Mutating a minibinder against an Anoxynatronum DNA alkylation repair protein

The target was a DNA alkylation repair protein from Anoxynatronum, or possibly one domain of it.

Target sequence: MGKKILRCTIVPAEISLPSDILEIADILLMDQDDLVRKGYGWMLKAASEAHQQEIHDYVMKRKTEMPRTSLRYAIEKMPKELKAAAMEK

Starting minibinder sequence: MSAEEKLQKIYDKVSKKIKNPEDKEKAEKAHKKLMKIAEKSKKSEALEDLENGIMIEVLEADKKERRKQ

Every structure and effect reported here was computationally predicted, not measured.

1. I37M/L47F was expected to be a weaker binder than the starting design, which remained the incumbent. On binder helix 2, Met37 lay against target Ile27 and Leu28 just as isoleucine had, and on helix 3, Phe47 kept leucine's contact with target Ile24. Elsewhere, contacts formed with target Leu28, Trp42 and Met43, while binder Lys33 stopped packing against target Asp31. The new side chains may have fitted this aliphatic patch less well, but their effects could not be separated.

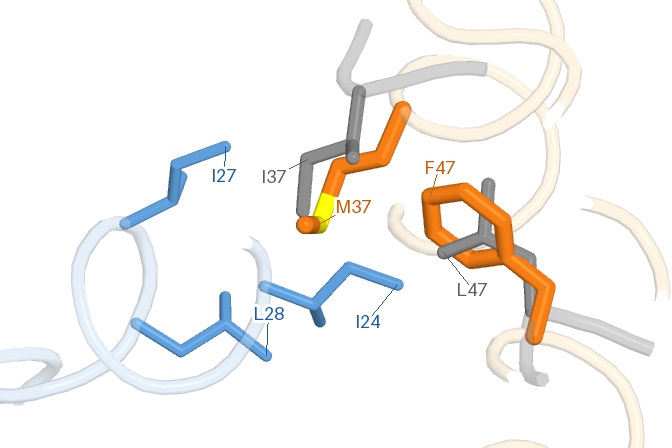
I37M/L47F beside target Ile24, Ile27 and Leu28, with old side chains in gray, new ones in orange and target residues in blue. Throughout, dashed lines are the polar contacts of just the one model drawn; the discussion ignores those that don't recur across predictions.

2. K33N/I37W had a negative predicted effect and was dropped. On binder helix 2, Lys33 had formed a salt bridge with target Asp31, and Ile37 had rested on target Ile27 and Leu28. The variant could not be placed reliably, so its contacts were unknown. Losing the positive charge or crowding the patch with an indole ring could each have contributed.

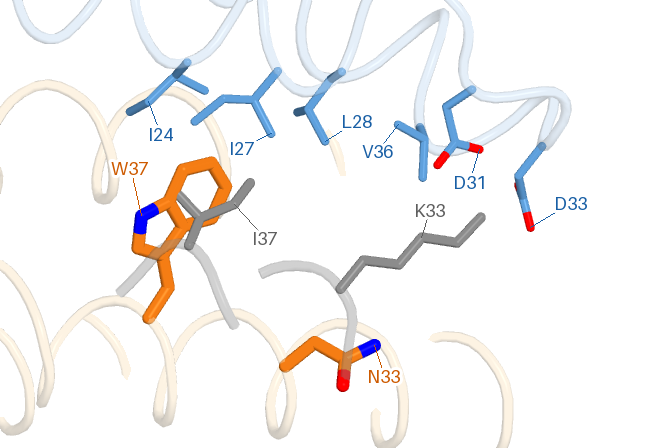
K33N/I37W with target Ile24, Ile27, Leu28, Asp31, Asp33 and Val36.

3. For V58L, the predicted effect was negative, and valine stayed. Binder Val58, on helix 3, had sat against target Leu35; with leucine there, no dependable binding geometry emerged. Both residues are hydrophobic, which suggested that the longer, differently branched side chain was a poorer match in shape.

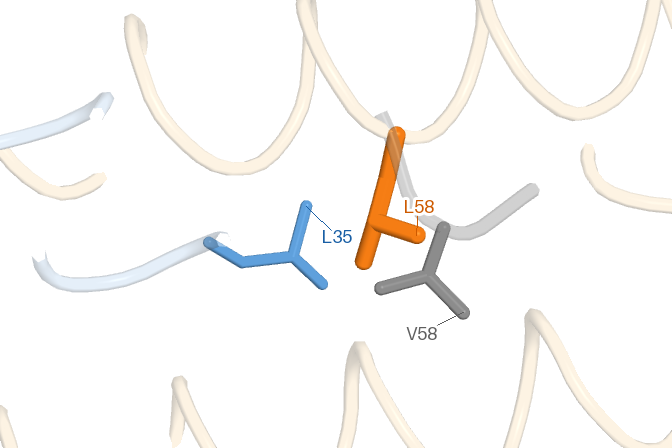
V58L next to target Leu35.

4. A30E/A46I was expected to bind more weakly than the incumbent and was set aside. Binder Ala30, on helix 2, had only grazed target Val36, as Ala46 on helix 3 had grazed target Ile21, Ile24 and Met43. The variant's placement was uncertain. A carboxylate near nonpolar surface and a branched side chain in a tight space were both possible costs.

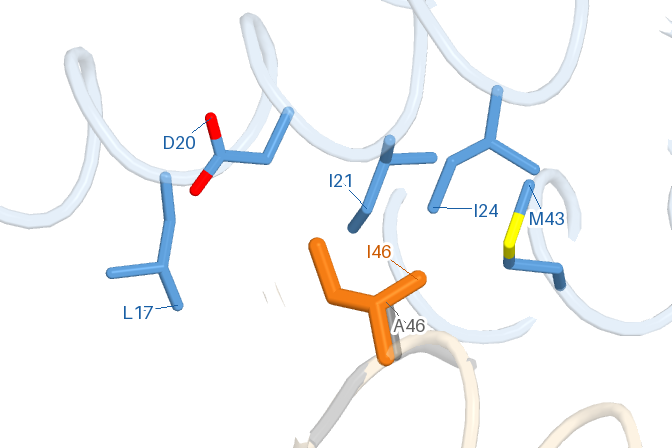
A46I near target Leu17, Asp20, Ile21, Ile24 and Met43, with the variant laid onto the earlier design's pose.

5. A46M on its own had a negative predicted effect, so the starting design was retained. Binder Ala46 had lightly touched target Ile21, Ile24 and Met43, but the methionine variant gave no trustworthy arrangement. Although those neighbours were hydrophobic, the site probably lacked room for a larger residue, a reading consistent with the isoleucine variant too.

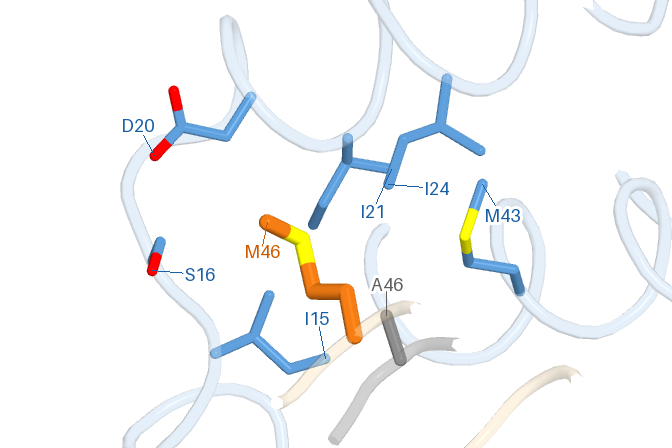
A46M among target Ile15, Ser16, Asp20, Ile21, Ile24 and Met43.

6. K13E/I56K was expected to be a stronger binder and became the incumbent. Neither binder position 13, on helix 1, nor position 56, on helix 3, held a consistent target contact before or after mutation. The contacts therefore did not explain the gain, and neither mutation could be credited alone. Both were carried forward.

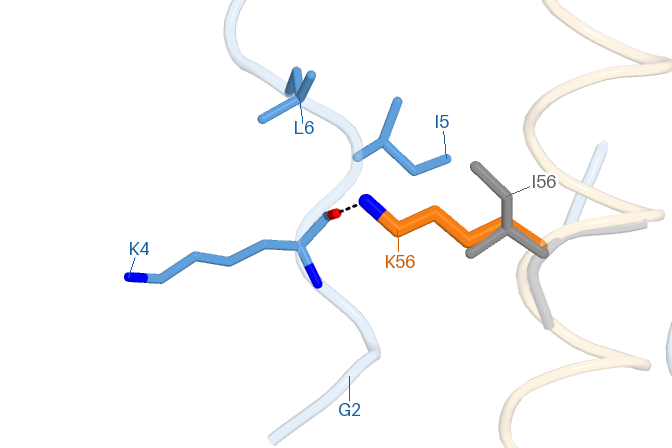
I56K near target Gly2, Lys4, Ile5 and Leu6, with the earlier binder laid onto the variant's pose.

7. The predicted effect of K63R was neutral, and it was not kept. At this position late in binder helix 3, neither lysine nor arginine engaged the target steadily. The exchange preserved the positive charge and apparently altered little that mattered to the interface.

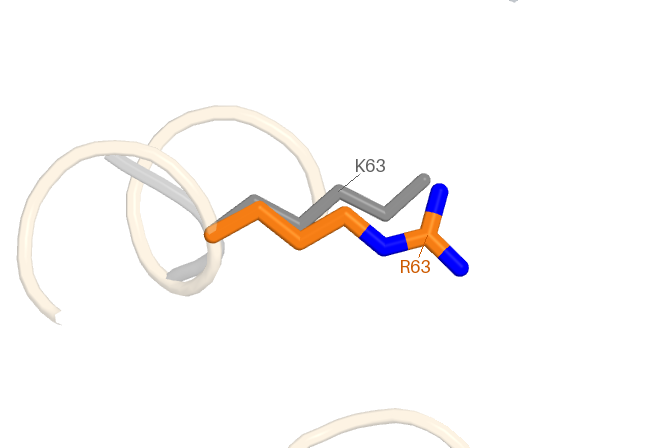
K63R with the earlier binder laid onto the variant's pose and no target residue close enough to draw.

8. L50F/E60K was expected to be a weaker binder and was discarded. On binder helix 3, Leu50 had lain over target Gly39, whereas Phe50 also reached target Ile24, Leu28, Val36, Tyr40 and Met43. The binder shifted, its Ala46 meeting target Ile21 and its Glu57 leaving target Leu35 and Trp42. Binder position 60 had no lasting contact in either form. The ring may have wedged the helix out of place despite touching more residues, though the charge reversal could also have mattered.

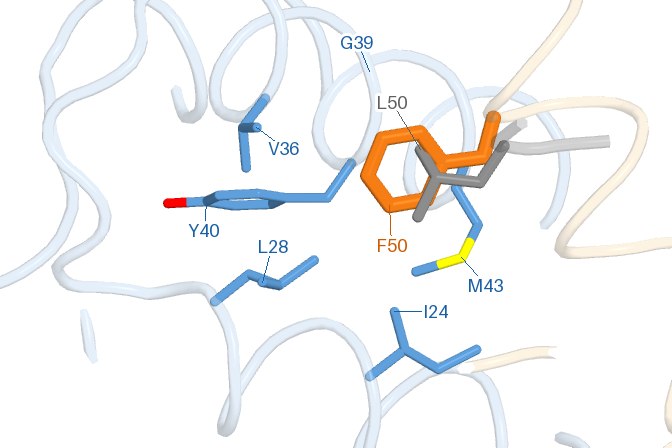
L50F from the L50F/E60K variant, with target Ile24, Leu28, Val36, Gly39, Tyr40 and Met43.

9. For L50F/E60Y, the predicted effect was strongly negative, and the incumbent stood. Binder Leu50 had covered target Gly39 while Glu60 had no steady partner, and the new complex was too uncertain to interpret. Two losses sharing Phe50 suggested excess bulk there, but phenylalanine was not tested alone, and the different sizes of the losses implied a role for position 60 as well.

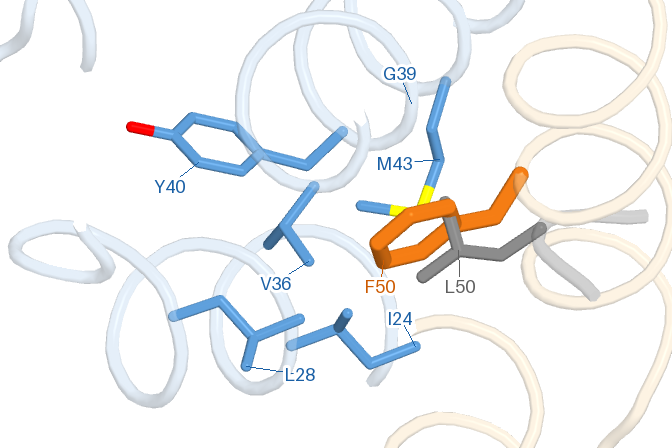
L50F from the L50F/E60Y variant, with target Ile24, Leu28, Val36, Gly39, Tyr40 and Met43.

10. E45V was expected to bind about as well as the incumbent and was not adopted. Binder Glu45, near the start of helix 3, had made no persistent contact, while valine leaned on target Glu14 and Ile15. That small added contact was perhaps too exposed to bury much nonpolar surface.

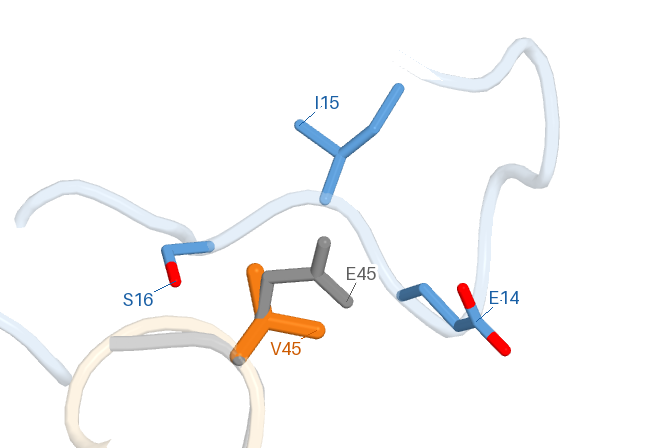
E45V beside target Glu14, Ile15 and Ser16.

11. K33R left predicted binding essentially unchanged, so lysine stayed. Binder Arg33 preserved the salt bridge to target Asp31, packed against target Leu28 in place of Asp31, and donated a hydrogen bond to the backbone of target Ile27. Either cation seemed adequate, possibly because the extra hydrogen bond only replaced one with water.

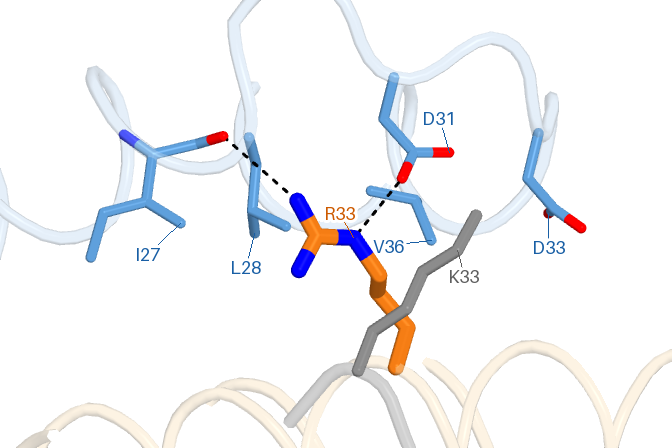
K33R with target Ile27, Leu28, Asp31, Asp33 and Val36.

12. A30W/I37Y was expected to be a much weaker binder and was rejected. In the incumbent, binder Ala30 had brushed target Val36, and Ile37 had nestled against target Ile24, Ile27 and Leu28. No reliable complex emerged with the two aromatic rings, which may have held helix 2 away from the target. Every variant replacing Ile37 had lost ground, though each carried a second mutation.

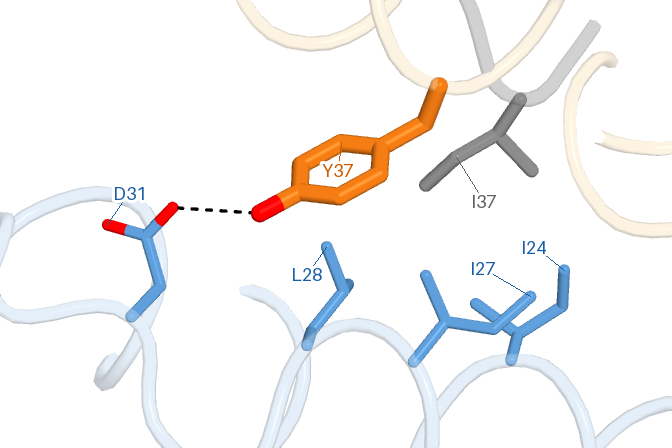
I37Y near target Ile24, Ile27, Leu28 and Asp31.

13. L47M had no appreciable predicted effect, and leucine was retained. Binder Met47 touched target Ile24 just as Leu47 had. A flexible hydrophobic side chain of similar volume appeared to do the same job on helix 3.

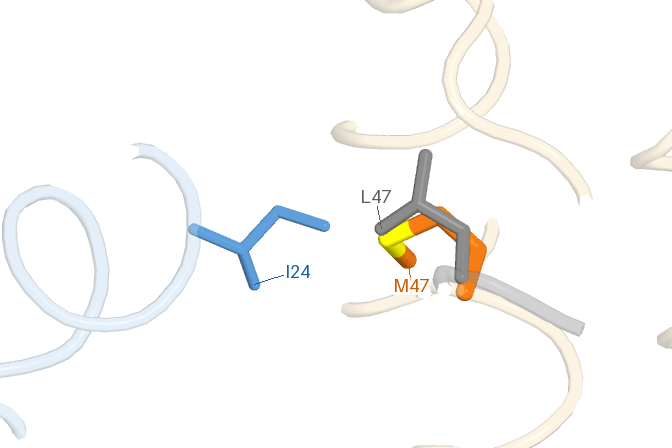
L47M next to target Ile24.

14. With E45Y, the predicted effect was neutral and the incumbent was unchanged. Neither glutamate nor tyrosine at binder position 45 settled against the target. Together with the valine variant, this suggested that the position tolerated quite different side chains in this background.

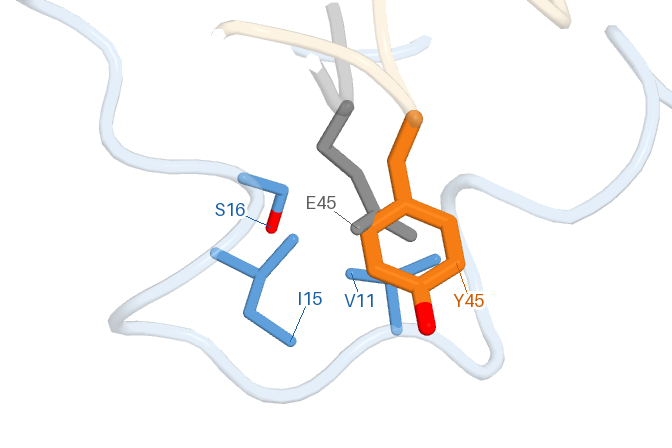
E45Y near target Val11, Ile15 and Ser16.

15. L50V was expected to be a much stronger binder and became the incumbent, with K13E/I56K still in place. Where binder Leu50 had contacted only target Gly39, valine fitted among target Leu28, Gly39, Tyr40 and Met43. Binder Leu34 gained target Leu28 and binder Ala46 gained target Ile21 and Ile24, while binder Glu57 lost target Leu35 and Trp42. Having no side chain, glycine leaves a shallow hollow on a helix, and the shorter valine probably let the binder sit closer over it. That reading also fitted the losses with phenylalanine.

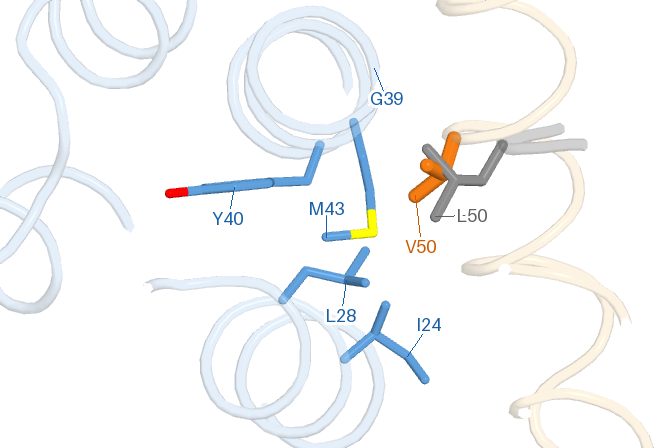
L50V among target Ile24, Leu28, Gly39, Tyr40 and Met43.

16. The predicted effect of D49L was positive, and the variant took over as incumbent. Binder Asp49, on helix 3, had touched only target Met43; leucine kept that contact and added target Ile10, Ile15 and Trp42. Binder Val14 also met target Leu6, and binder Glu45 and Glu48 met target Ile10. A carboxylate is costly to strip of water, so a nonpolar side chain likely suited this hydrophobic cluster better.

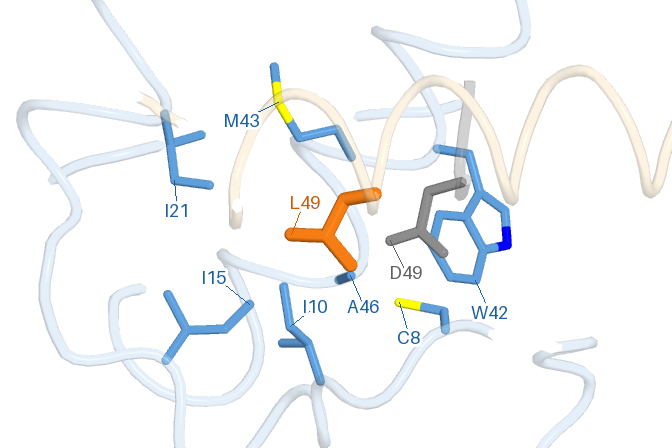
D49L with target Cys8, Ile10, Ile15, Ile21, Trp42, Met43 and Ala46.

17. K63R, made this time on the updated incumbent, was expected to bind about equally well and was not kept. Binder Lys63 had no stable contact, and arginine only skimmed target Ile5, apparently too lightly to matter.

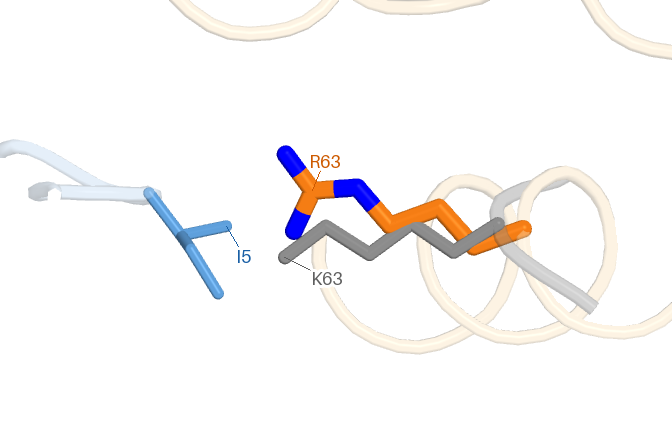
K63R near target Ile5.

The best design overall was variant 16, carrying K13E/D49L/L50V/I56K. It was expected to be a much stronger binder than the starting design, and its interface was predicted with confidence.

Final sequence: MSAEEKLQKIYDEVSKKIKNPEDKEKAEKAHKKLMKIAEKSKKSEALELVENGIMKEVLEADKKERRKQ

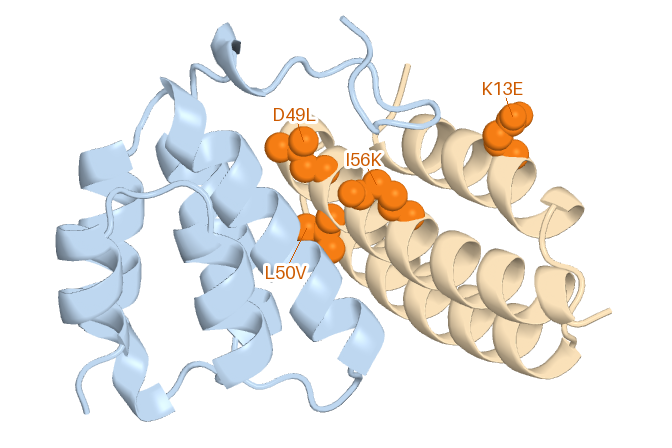
The whole final complex, with the target in pale blue, the binder in pale orange and side chains that differ from the start as orange spheres.

The predictions favored compact hydrophobic side chains at the centre of binder helix 3. The clearest preferences were valine at position 50, over target Gly39, and leucine at 49, against target Ile10, Ile15, Trp42 and Met43. Nearby, they favored a small Ala46 facing target Ile21 and Ile24, leucine or methionine at 47 on target Ile24, and Val58, which shared target Leu35 with binder Ile54. On binder helix 2, Leu34 and Ile37 covered the patch around target Leu28, and either lysine or arginine at 33 paired with target Asp31.

Polar residues surrounded this core in the final model. Binder Glu48 and Glu57 hydrogen-bonded to target Thr9 and Tyr73 respectively, and binder Lys43 formed a salt bridge with target Glu23, though none was tested by mutation. Binder Glu13 and Lys56, favored only as a pair, ended up against target Arg7 and Trp42 respectively.

The predictions disfavored larger side chains at binder positions 46 and 58, and aspartate relative to leucine at 49. Aromatic rings at 30, 37, 47 and 50 also accompanied weaker predicted binding, although only in double mutants. Overall, they favored side chains sized to the available space over those that simply touched more of the target.